User: How does this nanobody sit on its target, a response regulatory domain-containing protein from Ponticaulis?

Nanobody: QVQLQESGGGLVQPGGSLRLSCAASGSISSFLLVGWYRQPPGKQREWVATITKSGVLFYADSVKGRFAISRDNAKNTVYLQMNDLKPEDTAVYYCNAVEYYGNSWGQGTQVTVSS

Target: MTGPFSGHALLVEDNTIIALDVADMLESMGAAQVHVANNCDEAMDILNNHPIAYAVVDVMLDGQTCEPVALSLSQQAIPFIYASGMNELQASLPEAPNVTKPYSPDALLSALENSIRRGWDLKPA

In silico complex, binder last:
């Protein structure tokens, strides 16, 4: 049996420095593999081809919103969080915990545990 | 590098209890996660329980309701209270601490549940 932060993680982030830093953190927490997507097409490709257990998603990539990745995660009941700027979360996006950039490792962990805890303790509606 | 030392293992009959301790060489309040893992004889290491920095608890289904993870920041120690022990709980139990820069493992403590 694997832990709550195990499995394949999807990380959608176009800033390479942030992506490497967050991927290292997720691996330390138990992720078997962290798949990094720098754009929306990569994110959707990864999601379609790998068994993603949870995700960290910046939906604003190169000034545009990647709604399909958030919608797909929600439809598949995959736990995820938004890691976005203050104004990026539009009403059309699925509900999920959010950490606002710039964020600390503590804030990232707190948002992730909230999303994953819902899946462990409560079934999604 | 944070050093971790497990203790409290031993031989116990089915239905018995043990309390494992994981003592850290540094402050445990900075850890993002602390977890207990176990390696049964001839099997791969498996996850048992996790406590997050904010105090959220996660348990493997096989131990839920029987085991309780806790911590004492003043003593830099994390505990695993194991109740209603079963032969299948026999394993080497390892403590794992996750920090921002990486993680650390203890050397393990043997728990044997045998009639």
């Amino acid at each position: 049996m694997t832990g709550p932060f195990s499995g394949h993680a999807l990380l959608v982030e176009d800033n390479t420095i942030i992506a490497l830093d967050v991927a290292d953190m997720l691996e330390s927490m138990g992720a078997a593999q962290v798949h990094v997507a720098n754009n929306c097409d990569e994110a959707m490709d990864i999601l379609n081809n790998h068994p993603i257990a949870y995700a960290v998603v910046d939906v604003m990539l190169d000034g545009q919103t990647c709604e399909p990745v958030a919608l797909s995660l929600s439809q598949q009941a995959i736990p995820f969080i938004y890691a976005s700027g203050m104004n990026e979360l539009q009403a059309s996006l699925p509900e999920a915990p959010n950490v606002t950039k710039p964020y600390s490792p503590d804030a990232l962990l707190s948002a992730l545990e909230n999303s994953i805890r819902r899946g462990w303790d409560l079934k999604p509606a | 590098q944070v050093q971790l030392q497990e203790s409290g293992g031993g031989l116990v009959q089915p239905g018995g209890s043990l309390r494992l301790s994981c003592a850290a060489s540094g402050s445990i309040s900075s850890f993002l996660l602390v977890g207990w893992y176990r390696q049964p004889p001839g099997k791969q290491r498996e996850w048992v329980a996790t406590i997050t920095k904010s105090g959220v608890l996660f348990y493997a289904d096989s131990v839920k309701g029987r085991f309780a993870i806790s911590r004492d920041n003043a003593k830099n120690t994390v505990y695993l209270q194991m109740n209603d022990l079963k032969p299948e709980d026999t394993a080497v139990y390892y403590c794992n601490a996750v920090e921002y820069y990486g993680n650390s493992w203890g050397q393990g403590t043997q728990v044997t549940v045998s009639s």

Reply: All structures and binding effects here are computed, not measured. Numbering runs sequentially along each chain, without an antibody scheme.

In CDR1, Leu32 lies against target Met25 and Leu109, and Leu33 against target Phe5 and Met29. In CDR2, Thr52 and Ser54 hydrogen-bond to target Glu113, and Lys53 forms a salt bridge with target Asp106. The binder's Phe58 and framework Trp47 both meet target Pro4 and Trp120, while CDR3 reaches target Ser28, Met29 and Pro105. This design is our first reference.

User: What does Lys53Thr/Val56Phe/Asn103Gln do to the binder?

Reply: It is expected to hurt badly, and no reliable pose emerges. The mutant gives up the charge facing target Asp106, adds bulk beside Glu113 and Arg117, and lengthens the side chain that bonded to Ser28's backbone. Any of these could be responsible.

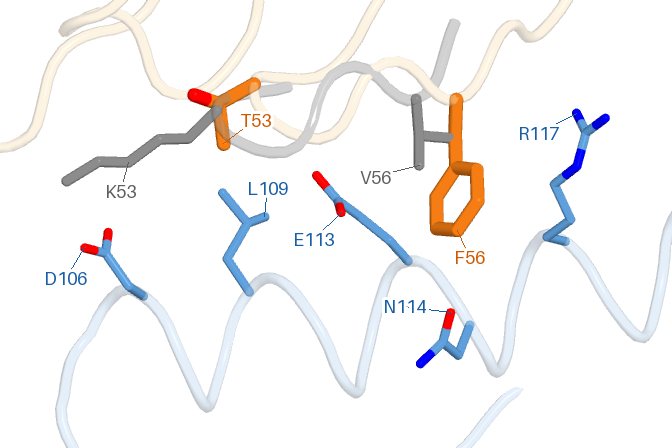
Val56Phe and Lys53Thr near target Asp106, Glu113 and Arg117, with old side chains gray, new ones orange and target residues blue. Each close-up shows one of several predicted models, with close polar atoms joined by dashes; some don't hold up in repeat predictions, and the text doesn't count them.

User: And Val56Asn alone?

Reply: Predicted binding is essentially unchanged, so the reference stays. Valine rested against target Glu113 and Arg117. Asparagine hydrogen-bonds to Glu113 but leaves Arg117, apparently an even trade.

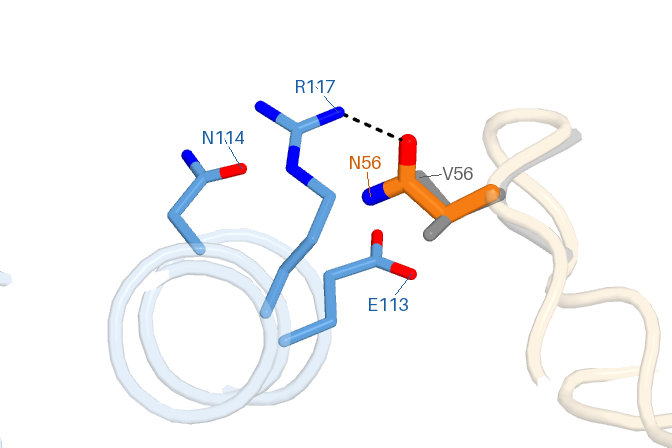
Val56Asn beside target Glu113, Asn114 and Arg117.

User: How about Val56Thr/Tyr100Met?

Reply: Predicted binding is improved, and this becomes the reference. Thr56 only grazes target Glu113 and Arg117. Met100 keeps tyrosine's contact with target Pro105 and adds Met25, while the backbone of binder Gly102 gains a hydrogen bond to target Ser28. Flexible, nonpolar methionine may fit this patch better, though neither change is tested alone.

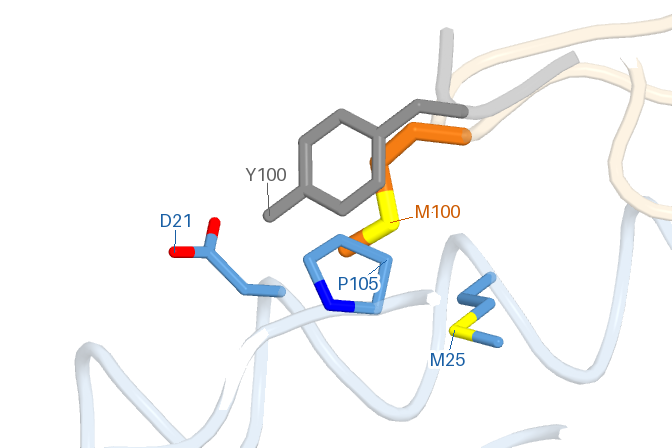
Tyr100Met with target Asp21, Met25 and Pro105.

User: What happens with Leu33Tyr/Thr56Ala/Asn103Arg?

Reply: It is computed to be strongly unfavorable, with no dependable pose. In the reference, Leu33 nestles among target Phe5, Met29 and Leu109, where a larger ring with a polar tip may not fit. Replacing Asn103 also risks its bond to the target's Ser28 backbone, and the effect of Ala56 cannot be separated out.

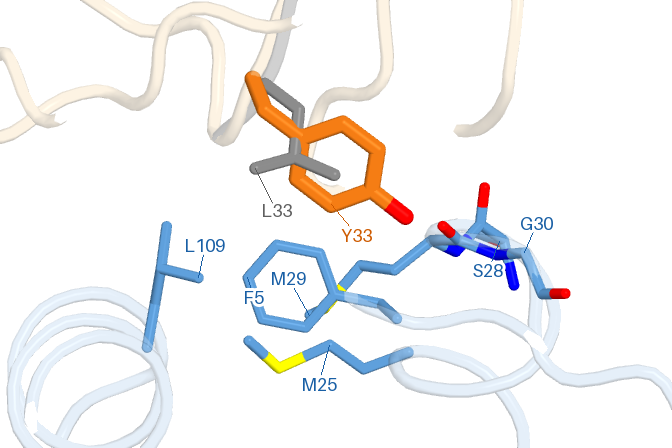
Leu33Tyr laid onto the earlier design's pose, near target Phe5, Met29 and Leu109.

User: And Thr52Ser/Ser54Asp?

Reply: Predicted binding is sharply reduced, and the pose is uncertain. Both original residues hydrogen-bond to target Glu113, and Thr52 also touches target Phe5. Aspartate could repel that glutamate, while serine lacks threonine's methyl group for nonpolar contact.

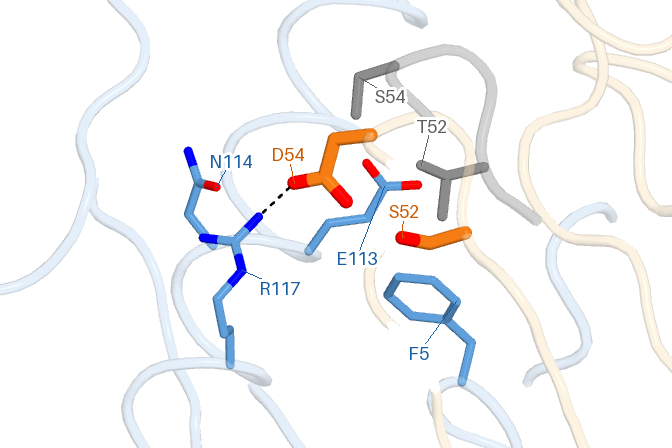
Thr52Ser and Ser54Asp near target Phe5 and Glu113.

User: What does Leu33Trp do?

Reply: It is expected to hurt greatly. No convincing complex emerges, but tryptophan is plausibly too large for the space leucine fills between target Phe5, Met29 and Leu109.

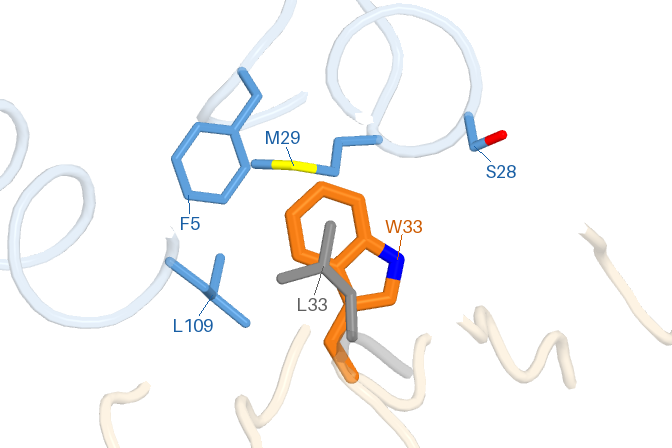
Leu33Trp among target Phe5, Ser28, Met29 and Leu109.

User: And Thr50Phe?

Reply: This is computed to be very unfavorable, leaving no trustworthy pose. Thr50 just brushes target Pro4, but light contact need not mean spare room. A phenyl ring may crowd the target or neighboring binder residues.

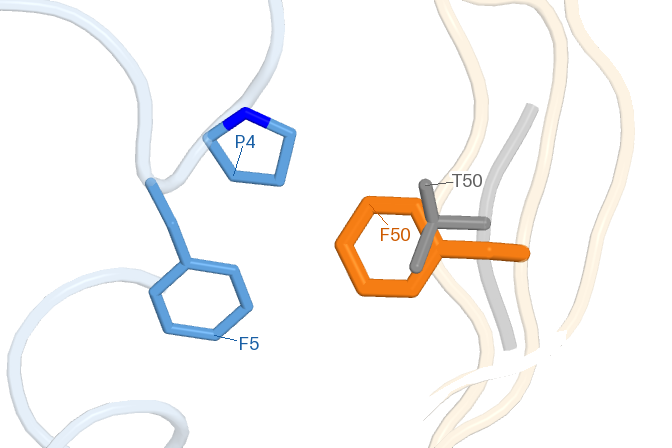
Thr50Phe beside target Pro4 and Phe5.

User: How does Val34Ile/Ser54Lys/Tyr59Phe fare?

Reply: It is expected to help, and all three changes enter the reference. Ser54 hydrogen-bonded to target Glu113, whereas Lys54 lies along Ser110 and Glu113 and bonds to Ser110 and Asn114. Its reach and positive charge seem suited to this polar stretch of target helix. Binder position 34 makes no lasting contact either way, and 59 still only skims target Trp120. Elsewhere, binder Tyr101 gains contact with target Asp24, and binder Tyr37 loses target Met1. Lysine's own contribution is not isolated.

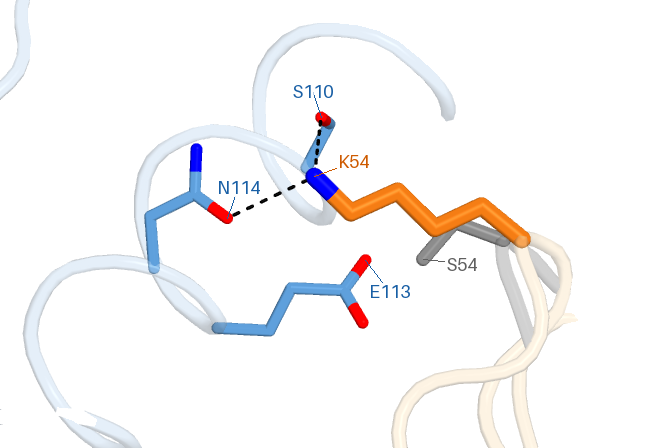
Ser54Lys with target Ser110, Glu113 and Asn114.

User: What about Lys54His/Thr56Arg?

Reply: Predicted binding is greatly reduced. His54 spreads over target Asp106, Leu109, Ser110 and Glu113, bonding to Glu113 instead of Ser110 and Asn114. Thr56 hydrogen-bonds to target Glu113 in the current reference; Arg56 bonds to Asn114 but sits close to the target's positive Arg117. Binder Trp47 and Thr52 also lose target Trp120 and Phe5, respectively. Repulsion and these losses may outweigh the gains, which include contacts with target Met1.

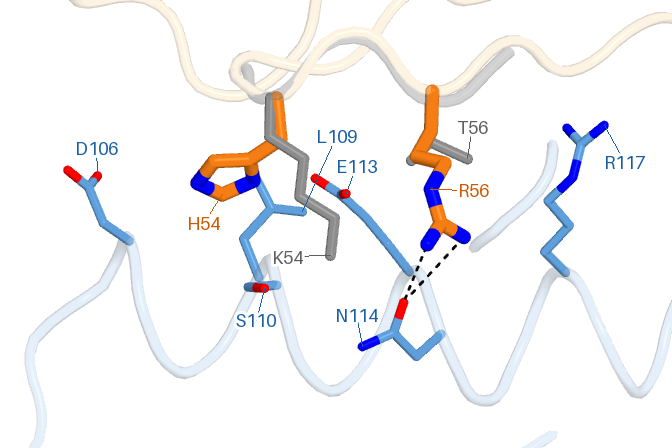
Lys54His and Thr56Arg near target Ser110, Glu113, Asn114 and Arg117.

User: And Lys54Arg/Gly102Gln?

Reply: The pair is computed to be strongly unfavorable. Arg54 gains a salt bridge to target Glu113 and keeps the bond to Asn114, but loses the one to Ser110. Gln102 hardly meets target Ser28, where glycine made a backbone hydrogen bond. Glycine may allow a loop shape that glutamine resists, though either change could carry the cost.

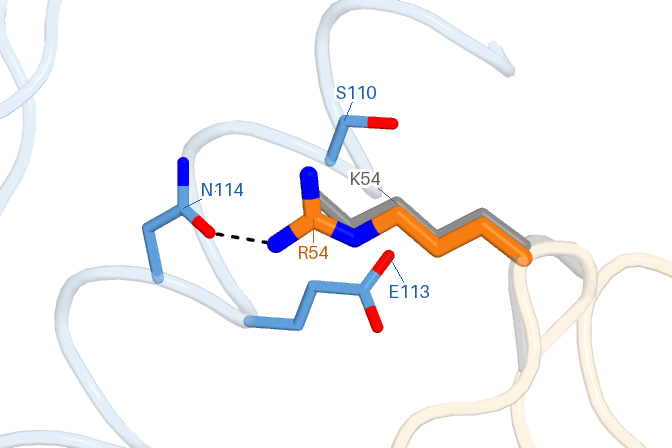
Lys54Arg with target Ser110, Glu113 and Asn114.

User: What does Lys53Leu/Thr56His/Phe58Trp do?

Reply: It is expected to hurt severely, and the binder has no clear placement. Leucine cannot form the salt bridge to target Asp106, histidine adds bulk by Glu113, and tryptophan may overfill phenylalanine's site among target Pro4, Phe5, Ile116, Arg117 and Trp120. Their separate effects are unknown.

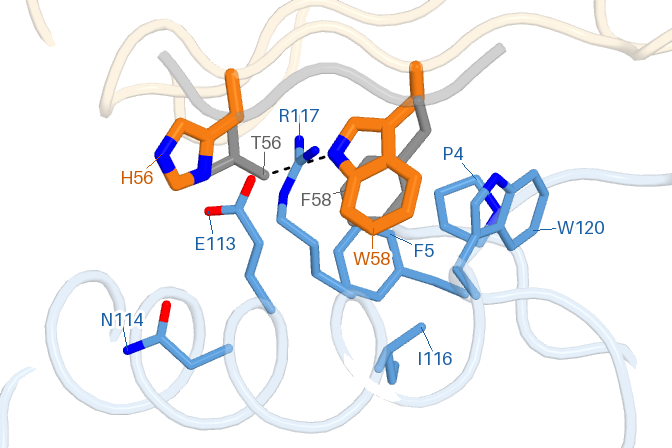
Phe58Trp and Thr56His near target Pro4, Glu113, Arg117 and Trp120.

User: And Phe58Leu by itself?

Reply: Predicted binding is much reduced, without a reliable pose. Leucine is still hydrophobic, which suggests that the site around target Pro4, Ile116 and Trp120 needs the breadth of a flat ring.

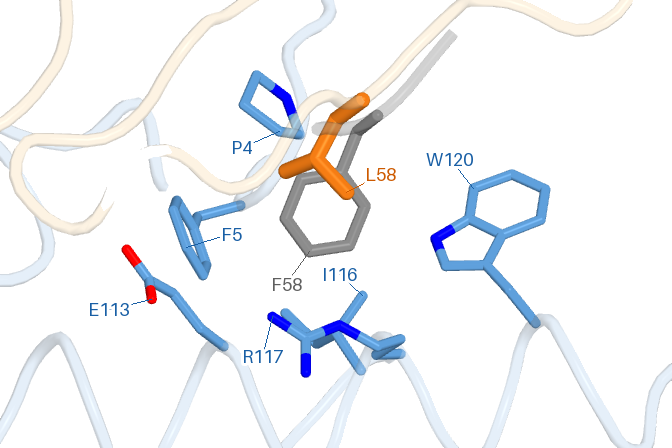
Phe58Leu among target Pro4, Phe5, Ile116, Arg117 and Trp120.

User: How about Leu33Val/Thr52Lys/Tyr101Asn?

Reply: This mutant is computed to be highly unfavorable, and its pose is unresolved. Valine may fall short of the target's hydrophobic patch, lysine may not fit threonine's place by target Phe5 and Glu113, and asparagine removes the ring resting on target Asp24.

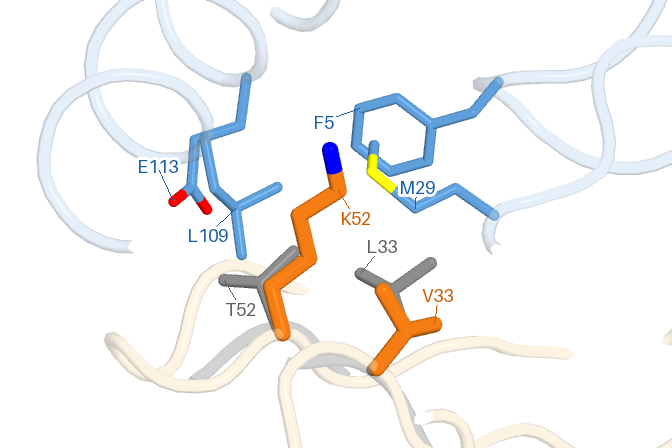
Thr52Lys and Leu33Val laid onto the earlier design's pose, near target Phe5, Met29 and Glu113.

User: What about Leu33Ile?

Reply: Predicted binding is reduced, though not drastically. Isoleucine touches target Phe5, Met29 and Leu109 just as leucine does, so the contacts do not explain the loss. Branching nearer the backbone may fit less comfortably.

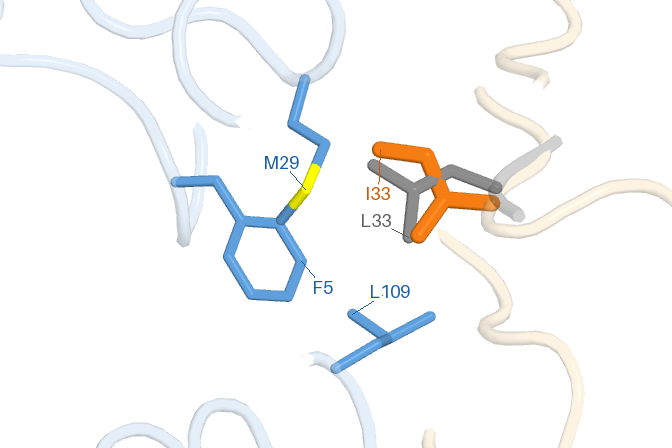
Leu33Ile against target Phe5, Met29 and Leu109.

User: And Val98Ala?

Reply: It is computed to be favorable and joins the reference. Valine touched target Ser28 and Met29, while alanine keeps only Met29. Binder Leu32 now reaches that methionine too, and binder Leu33 loses target Leu109. The smaller side chain may let the loops settle more easily against the target helix.

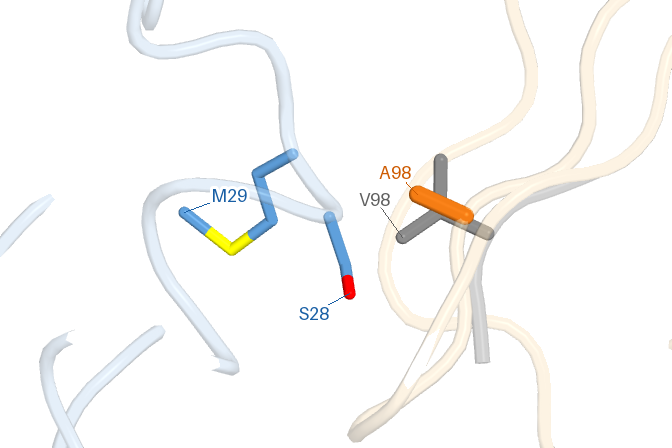
Val98Ala beside target Ser28 and Met29.

User: What does Leu33Glu do?

Reply: It is expected to hurt badly, with no credible pose, so the reference stands. Leucine lies against target Phe5 and Met29, and burying a charge against those nonpolar side chains is probably costly.

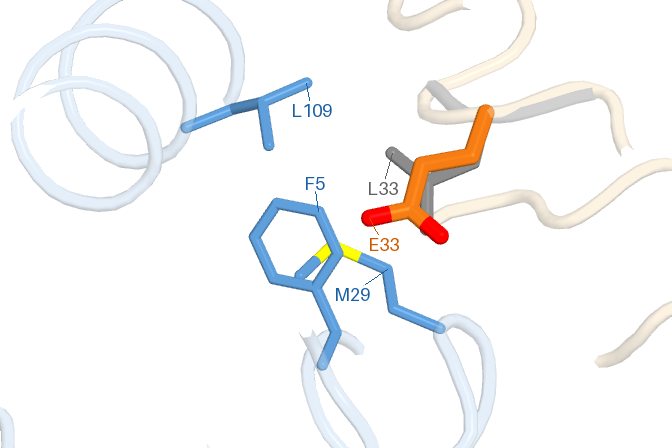
Leu33Glu laid onto the earlier design's pose, near target Phe5, Met29 and Leu109.

User: Which design comes out best overall?

Reply: The one carrying Val34Ile/Ser54Lys/Val56Thr/Tyr59Phe/Val98Ala/Tyr100Met. Its predicted binding is greatly improved over the start, and its interface is modelled with confidence.

Its sequence: QVQLQESGGGLVQPGGSLRLSCAASGSISSFLLIGWYRQPPGKQREWVATITKKGTLFFADSVKGRFAISRDNAKNTVYLQMNDLKPEDTAVYYCNAAEMYGNSWGQGTQVTVSS

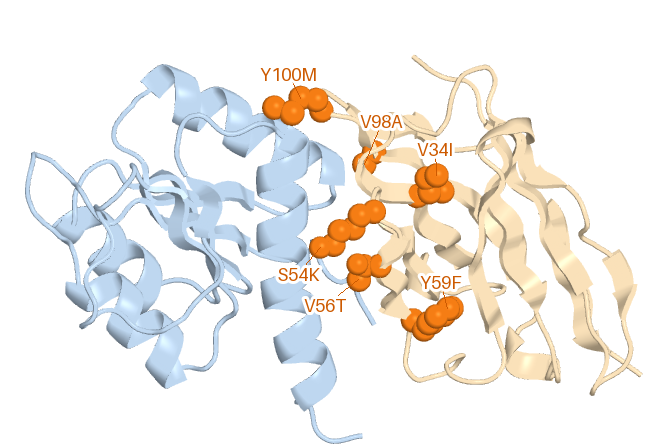
The final complex, with the target pale blue, the binder pale orange and side chains that differ from the start as orange spheres.

User: So what does this target want from a binder?

Reply: The predictions favor closely fitted hydrophobic contacts: leucine at 33 against target Phe5 and Met29, and phenylalanine at 58 among target Pro4, Ile116, Arg117 and Trp120. Binder Leu32 and Trp47 add to these patches, though neither is varied.

Along the target's polar helix face, they favor binder Thr52 and Thr56 bonding to Glu113, Lys53 pairing with target Asp106, and Lys54 reaching target Ser110 and Asn114. In CDR3, they favor a small alanine at 98, methionine at 100 against target Met25 and Pro105, and Gly102 and Asn103 bonding to target Ser28. Most of these helix-face and CDR3 preferences come from combined changes and are less certain.

They disfavor larger, charged or differently branched side chains at binder position 33, a bulky ring at 50 and loss of the ring at 58. More tentatively, they argue against placing an acid beside target Glu113 or an arginine beside target Arg117.